# Tuning a nanobody against a DUF2867 protein

The target is a DUF2867 domain-containing protein from Alphaproteobacteria. Its site brings together helices, strands and loops, with a cluster of hydrophobic side chains and several arginines among the polar ones.

Target sequence: MLIDKYIPSFQFSEQHSLEINAQASNVLRAAINYQPDNDSIIRAAIVIREFPNKFIDHIKRNSFPVKRPFSLRNFILLDHLEDHEVVFGLAGRFWQADYGQVLLQDRKDFMRFNDHGAAKLALNFSVERLGNNRTRLATETRVCCLDVEANRKFTPYWYLIRPVSGLIRRRMLATIGRMAMVS

Starting nanobody: QVQLVESGGGLVQAGGSLRLSCAASGRDVLLRIMAWFRQAPGKEREFVAAVKLLGDTKYADSVKGRFTISRDNAKNTVFLQMNSLKPEDTAVYYCAATNRWGFSTGEEDYAYWGQGTQVTVSS

Co-folded model of the target and the binder:
Amino acid sequence: MLIDKYIPSFQFSEQHSLEINAQASNVLRAAINYQPDNDSIIRAAIVIREFPNKFIDHIKRNSFPVKRPFSLRNFILLDHLEDHEVVFGLAGRFWQADYGQVLLQDRKDFMRFNDHGAAKLALNFSVERLGNNRTRLATETRVCCLDVEANRKFTPYWYLIRPVSGLIRRRMLATIGRMAMVS
Amino acid sequence: QVQLVESGGGLVQAGGSLRLSCAASGRDVLLRIMAWFRQAPGKEREFVAAVKLLGDTKYADSVKGRFTISRDNAKNTVFLQMNSLKPEDTAVYYCAATNRWGFSTGEEDYAYWGQGTQVTVSS
């Protein structure tokens, strides 16, 4: 798997799949071209996830300027293997109120990222031909905490966000499937 | 470090055509989205067109039907074919690119920018 190149070792992972009535090349093309910012359900899920942070900010009475909200568009394309797999990456301190997001520009930034107390995340989409114009679209998320502090802090966060994380991933697969069948 | 270099700008009469090119160079160049923006004198920079890695395109309403964006992934090069040019198309045209998963017509999503090339359309 291409994702092994970017996160070969990880403490947390999650996998989802969906069967799509489309050719594997069309499914992967849809995954590469997918834009999470255009999905109203994913935006709603992110808003729900952020509600406790906004409430805390209100109580603290302007203790901080509003920092960058979490956005799936901060993922960057890391790699692409034609007709097989596409990989996206993200880095930060996802358990923090402002997510501690790091703006990466390219895959070299992702590979070099080694900040103390932080984590790296990779997300792929991969395709498997099932025959008869059917394809299994799969996604795997891997999280590598870069030290013991990051692992300790991320662990409760991981389990807290799993319902929202699962919703987002299932929604992504469904949307990619629809894009692939229209093309 | 990715560097974007535009070419193909110049002076052309109204109704004429120009083709802009932008070549991306650098080590390990992989660009999910390549785009063109333009800035007329005294105006804000505005989105013109974008093309995703596998050919999907988007255009500003003001250029639909007249401009065509394309890319050559082997050369990491994006092109803007501009037909039926109007004096209102006079601007500095900027090449932009990003690997971000998100995509919009806003400048804030683009990480890499060229220096720009002047396009002047005379009456």

All structures and binding effects here are model predictions, so experiments might show something different. Residues are numbered sequentially along each chain, not by an antibody scheme. Each step alters the best design so far, called the template, and is compared with it.

## Step 1: lysine 58 to aspartate

Q: The binder's Lys58, in CDR2, has no lasting contact with the target. What does aspartate do here?

A: The modelled interface improves, and the substitution joins the template. Asp58 makes no steady contact either, but binder Asp56 gains a salt bridge to target Arg29, and binder Leu53 meets target His80. A more negative loop may suit the nearby arginine.

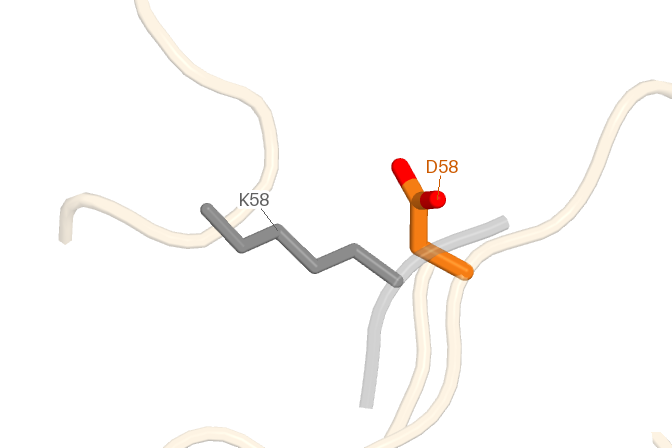
Lysine 58 (gray) to aspartate (orange), with no target residue, blue in other close-ups, near enough to draw. Dashes in these pictures mark polar contacts in a single prediction; the text counts only contacts that most of the models share.

## Step 2: leucine 53 to asparagine

Q: Binder Leu53 rests against target Ile32 and His80. How does asparagine compare?

A: The design is predicted to bind far worse. Asn53 only grazes Ile32 and loses His80, suggesting that a polar amide is a poor match for this patch.

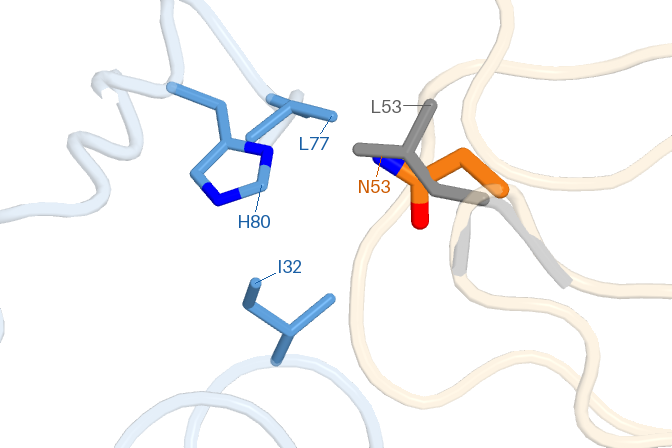
Leucine 53 to asparagine, with target Ile32, Leu77 and His80.

## Step 3: serine 104 to glutamate

Q: Ser104, in the binder's CDR3, has no regular partner on the target. What follows from a longer, acidic glutamate?

A: Predicted binding is about the same, so serine stays. Glu104 hydrogen-bonds to target Gln35, but CDR1 contacts with target Arg107 and Lys108 lapse, perhaps offsetting the gain.

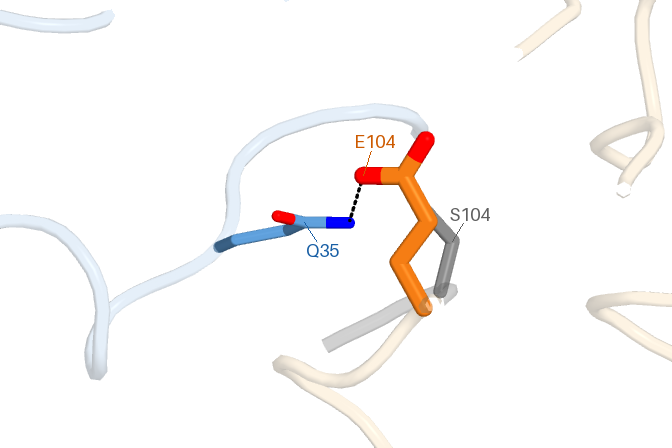
Serine 104 to glutamate, beside target Gln35.

## Step 4: aspartate 28 to tyrosine

Q: In CDR1, binder Asp28 lies against target Arg107 and forms a salt bridge with it. What happens with tyrosine?

A: The modelled interface deteriorates sharply. Tyr28 hardly reaches Arg107, and the likely cost is the charge pairing, which a neutral ring cannot supply.

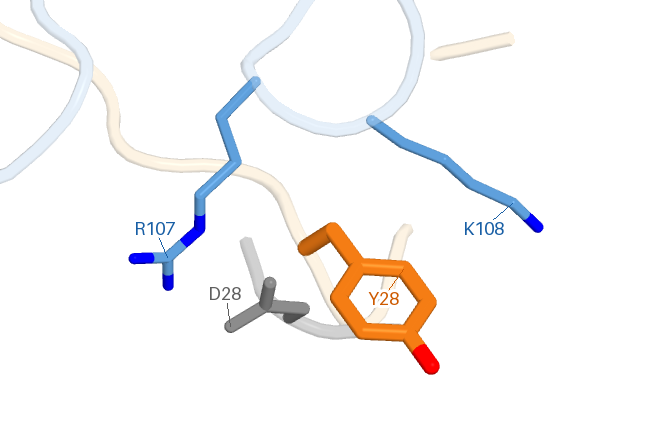
Aspartate 28 to tyrosine, with target Arg107 and Lys108.

## Step 5: leucine 54 to aspartate

Q: Binder Leu54 sits against target Arg29 and Ile32, with a backbone hydrogen bond to Arg29. How does aspartate fare?

A: This variant is expected to be a weaker binder. Asp54 leaves both partners for target Asn33. Even with an arginine nearby, the position seems to need nonpolar packing more than negative charge.

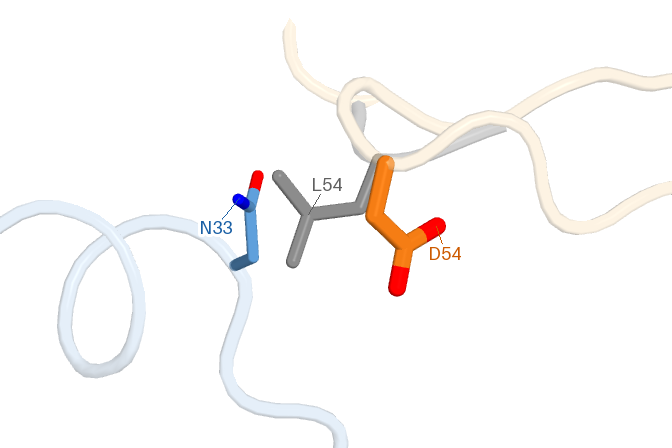
Leucine 54 to aspartate near target Asn33, with the old binder laid onto the new pose.

## Step 6: leucine 54 to asparagine

Q: What if uncharged asparagine replaces the same binder leucine, next to target Arg29 and Ile32?

A: The design is predicted to bind much worse. Asn54 also shifts to target Asn33, and as with aspartate, several CDR1 contacts vanish. Both results point to the missing hydrophobic side chain as the problem.

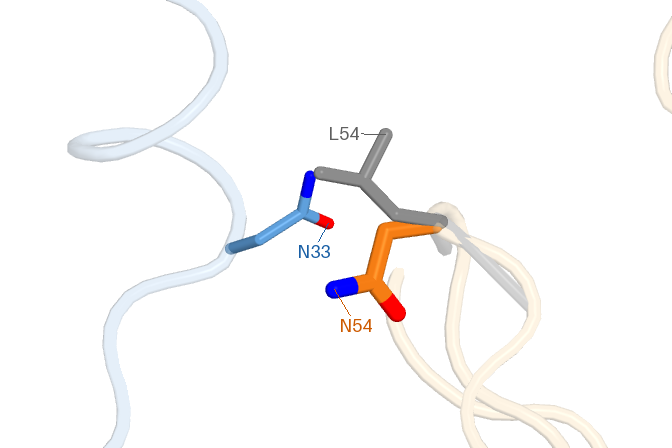
Leucine 54 to asparagine near target Asn33, with the old binder overlaid on the new pose.

## Step 7: leucine 53 to threonine, alanine 111 to asparagine

Q: Binder Leu53 contacts target Ile32 and His80, while binder Ala111 contacts target Gln105. What do threonine and asparagine do in their respective places?

A: The modelled interface deteriorates greatly. Asn111 hydrogen-bonds to the Gln105 backbone, but Thr53 holds no steady contact. Step 2 makes the loss of leucine a plausible cause, though the two substitutions cannot be separated here.

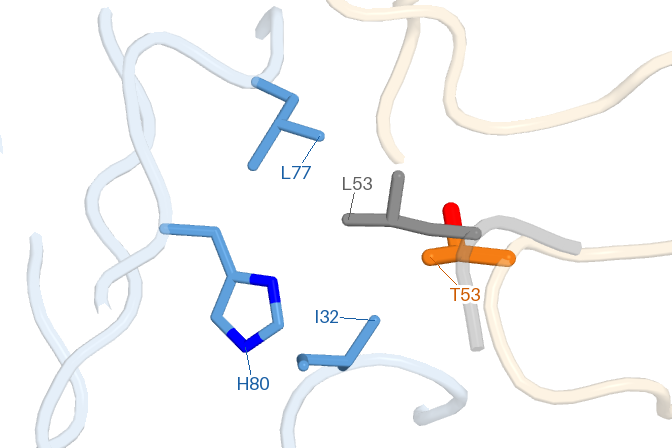
Leucine 53 to threonine, with target Ile32, Leu77 and His80.

## Step 8: arginine 27 to glutamate

Q: Binder Arg27 hydrogen-bonds through its backbone to target Lys108. What comes of reversing its charge with glutamate?

A: Predicted binding hardly changes, and the template keeps arginine. Glu27 forms a salt bridge with Lys108, while binder Leu30 loses target Arg107. Water competes for exposed charges, which may limit the new bridge's value.

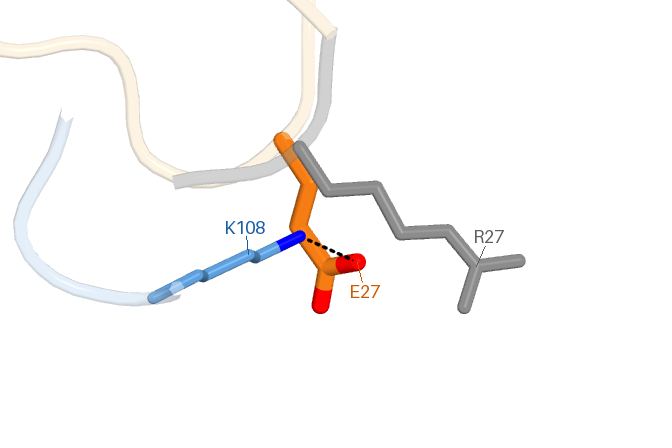
Arginine 27 to glutamate, beside target Lys108.

## Step 9: lysine 52 to arginine, alanine 111 to serine

Q: Binder Lys52 brushes target Asn33 and Gln35, and binder Ala111 lies against target Gln105. How do arginine at 52 and serine at 111 fare together?

A: The design is expected to be a stronger binder and becomes the template. Both residues keep much the same contacts, while binder Arg100 gains a hydrogen bond to the backbone of target Arg73. That bond may help, but neither substitution can be credited alone.

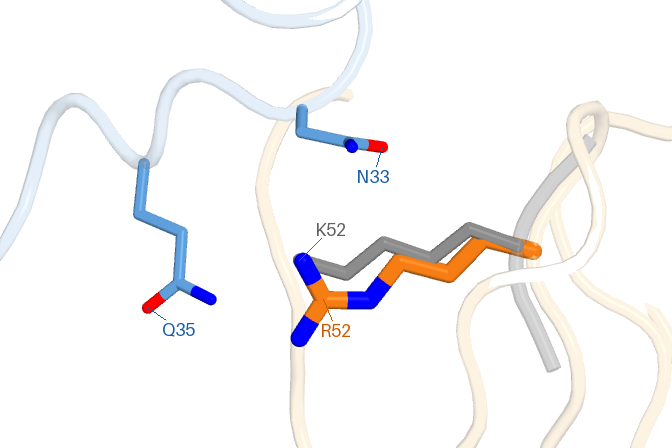
Lysine 52 to arginine, with target Asn33 and Gln35.

## Step 10: tryptophan 101 to valine

Q: Binder Trp101 nestles among target Tyr34, Pro36, Phe75, Phe88, Phe125 and Met172, and hydrogen-bonds to the backbones of Tyr34 and Phe75. What does valine change?

A: The variant is predicted to bind worse. Val101 keeps the backbone bond to Phe75 but packs against only Phe75 and Phe88. It is probably too small to fill this hydrophobic pocket.

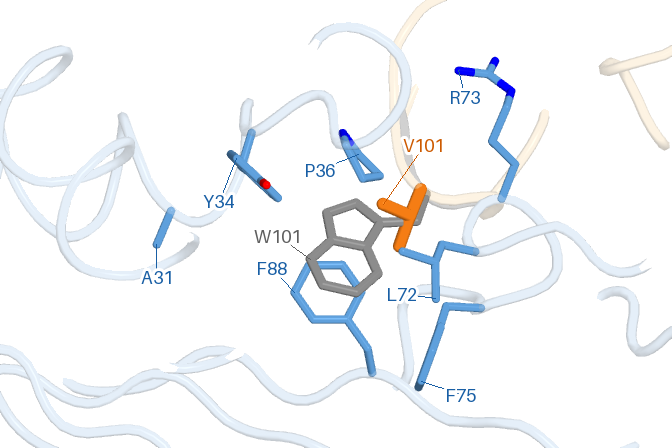
Tryptophan 101 to valine, with target residues including Tyr34, Pro36, Phe75 and Phe88.

## Step 11: aspartate 28 to tyrosine on the updated template

Q: Binder Asp28 now holds target Arg107 through a backbone hydrogen bond as well as the salt bridge. How does tyrosine do in this setting?

A: The modelled interface deteriorates. Tyr28 makes neither interaction and only skims Arg107, supporting the idea that this arginine favors an acidic partner.

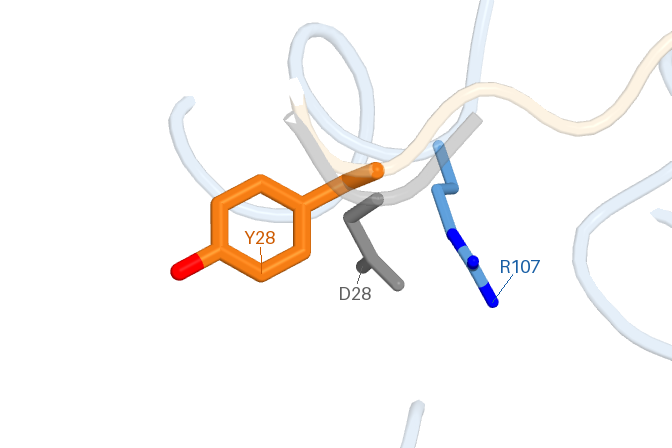
Aspartate 28 to tyrosine, beside target Arg107.

## Step 12: asparagine 99 to tyrosine, aspartate 109 to leucine

Q: Binder Asn99 hydrogen-bonds to the backbones of target Leu77 and Gln105, and binder Asp109 forms a salt bridge with target Arg73. What happens with tyrosine at 99 and leucine at 109?

A: A far weaker binder is expected. Tyr99 keeps the Leu77 bond and meets target Ile76 and Asp106, but loses the Gln105 bond. Leu109 scarcely contacts Arg73, which pairs with binder Glu108 instead. The disturbed polar contacts may be responsible, through either substitution or both.

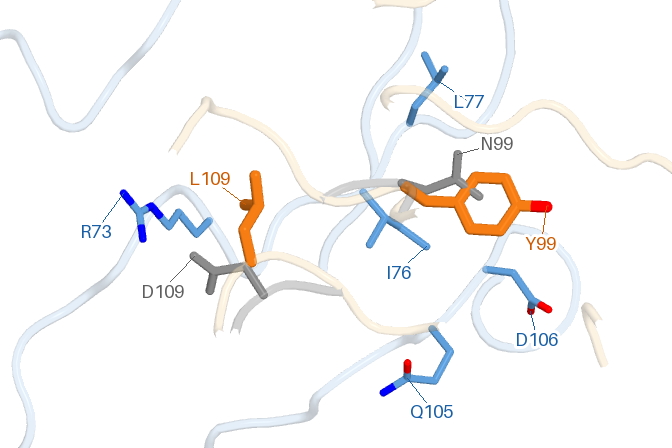
Asparagine 99 to tyrosine and aspartate 109 to leucine, with target Arg73, Ile76, Leu77, Gln105 and Asp106.

## Step 13: glycine 102 to phenylalanine

Q: Binder Gly102 lightly touches target Tyr34, Gln35, Pro36 and Arg73. What is the effect of phenylalanine?

A: The design is predicted to bind about as well, so glycine remains. Phe102 leans on target Asp37 and Arg73, and the contacts do not explain why this brings no gain.

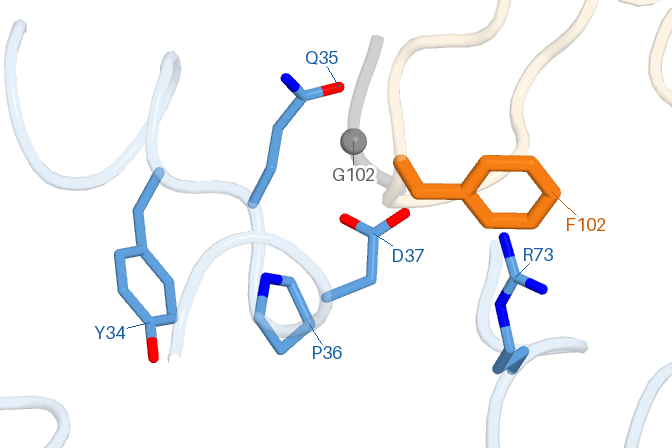
Glycine 102 to phenylalanine, with target Tyr34, Gln35, Pro36, Asp37 and Arg73.

## Step 14: tyrosine 112 to alanine

Q: Binder Tyr112 lies against target Gln105 and hydrogen-bonds to target Asp106. What does trimming it to alanine do?

A: Predicted binding holds roughly level, and the template is unchanged. Ala112 gives up both contacts, which suggests that they contribute little.

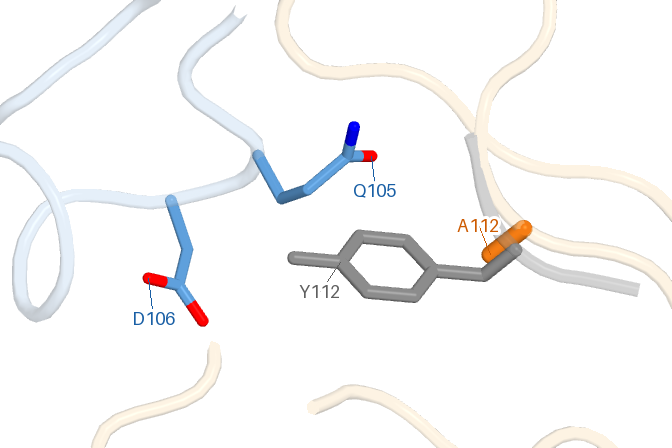
Tyrosine 112 to alanine, with target Gln105 and Asp106.

## Step 15: leucine 54 to alanine, phenylalanine 103 to tyrosine

Q: Binder Leu54 contacts target Arg29 and Ile32, and binder Phe103 contacts target Gln35. How does the design respond to alanine at 54 and tyrosine at 103?

A: The modelled interface deteriorates markedly. Both positions keep their partners, although binder Arg100 loses its bond to the target Arg73 backbone. Alanine's smaller nonpolar surface would fit the earlier results at 54, but Tyr103 may share the blame.

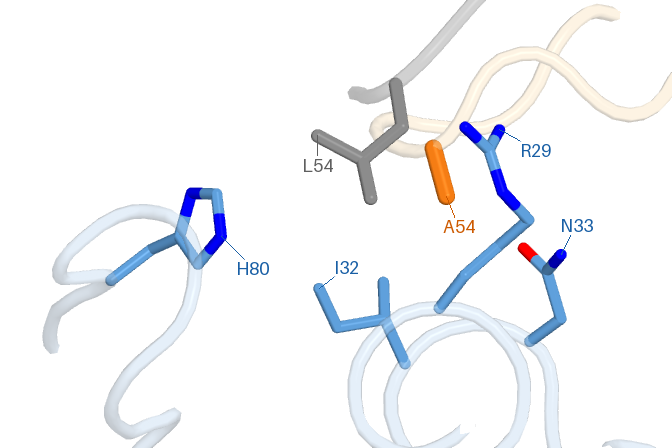
Leucine 54 to alanine, with target Arg29, Ile32, Asn33 and His80.

## Step 16: aspartate 56 to asparagine

Q: Binder Asp56 makes a salt bridge to target Arg29 and a hydrogen bond to target Asn33. How does its neutral counterpart, asparagine, compare?

A: It is predicted to bind far worse. Asn56 keeps the hydrogen bond but loses the salt bridge. Because the two side chains are so alike in shape, charge is the likely reason.

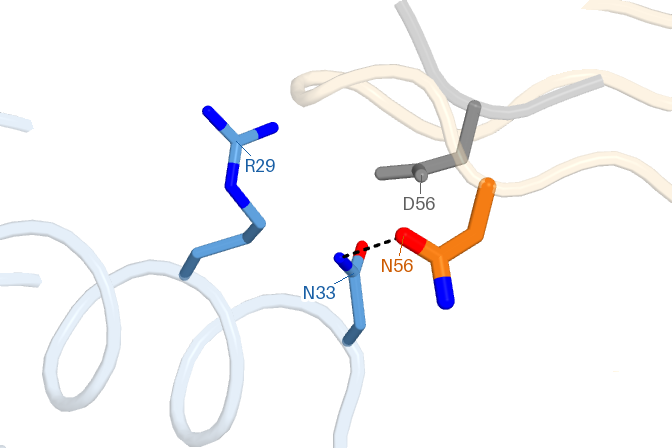
Aspartate 56 to asparagine, with target Arg29 and Asn33.

## Step 17: arginine 32 to alanine

Q: Binder Arg32 hydrogen-bonds to the backbone of target Ile32 and rests on target Leu77. What happens when it becomes alanine?

A: The modelled interface improves, and alanine enters the template. Ala32 loses the bond but still meets Leu77. Binder Trp101 gains contact with target Leu123 and a backbone hydrogen bond to target Arg73. Removing a long, charged side chain may let CDR3 settle more comfortably.

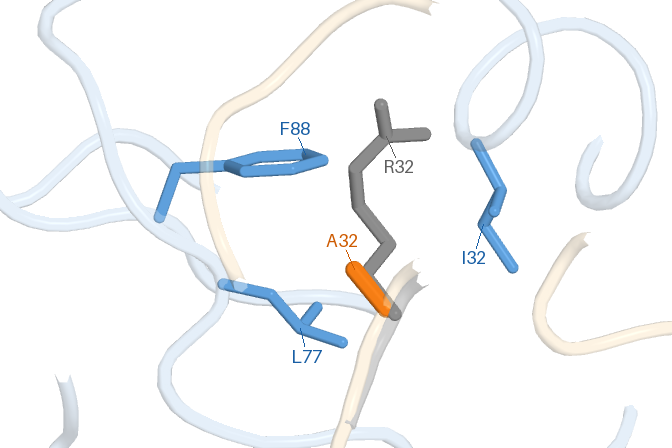
Arginine 32 to alanine, with target Ile32, Leu77 and Phe88.

## Step 18: glycine 102 to leucine

Q: The backbone of binder Gly102 now hydrogen-bonds to target Arg73. What does leucine do here?

A: The variant is expected to be a weaker binder. Leu102 touches target Gln35, Pro36, Leu72 and Arg73, but binder residues 101 and 102 lose their backbone bonds to Arg73. Since an earlier template tolerates phenylalanine, the cost probably reflects these lost bonds more than size alone.

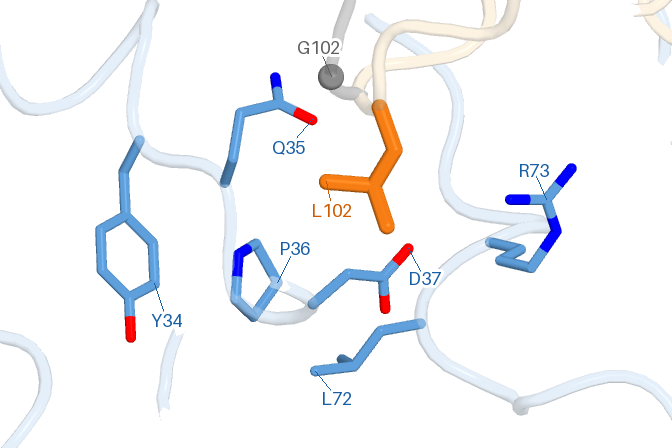
Glycine 102 to leucine, with target residues including Gln35, Pro36, Leu72 and Arg73.

## The final design

The best design is the template from step 17, which is predicted to bind far better than the start, with a confidently modelled interface. It carries arginine 32 to alanine, lysine 52 to arginine, lysine 58 to aspartate and alanine 111 to serine.

Final nanobody: QVQLVESGGGLVQAGGSLRLSCAASGRDVLLAIMAWFRQAPGKEREFVAAVRLLGDTDYADSVKGRFTISRDNAKNTVFLQMNSLKPEDTAVYYCAATNRWGFSTGEEDYSYWGQGTQVTVSS

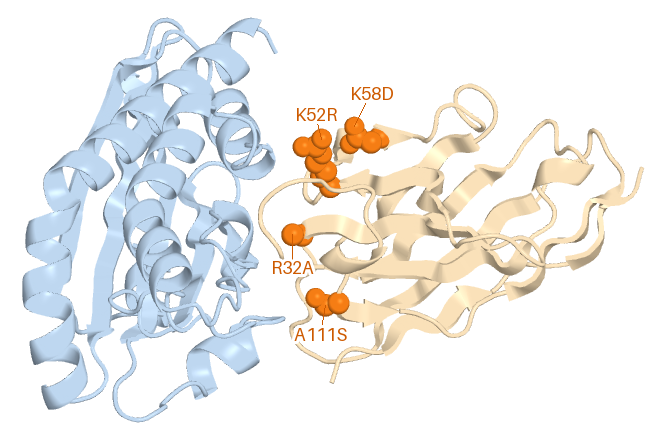
The final complex, with the target pale blue, the binder pale orange and the side chains that differ from the start as orange spheres.

## What this target wants from a binder

The predictions favor a large aromatic anchor, binder Trp101, in the pocket around target Phe75 and Phe88. They also favor leucines at binder positions 53 and 54, against target His80, Ile32 and Arg29, and aspartates at 28 and 56, facing target Arg107 and Arg29 respectively.

Elsewhere on the binder, alanine is preferred to arginine at 32, and aspartate to lysine at 58. Arg52 and Ser111 are supported only as a pair, as is keeping Asn99 and Asp109.

The models argue against polar residues at 53 or 54, shrinking the anchor, removing the charge at 28 or 56, and disturbing the backbone bonds to target Arg73. Extra contacts alone, such as those from glutamate at binder position 104 or phenylalanine at 102, bring no clear predicted gain.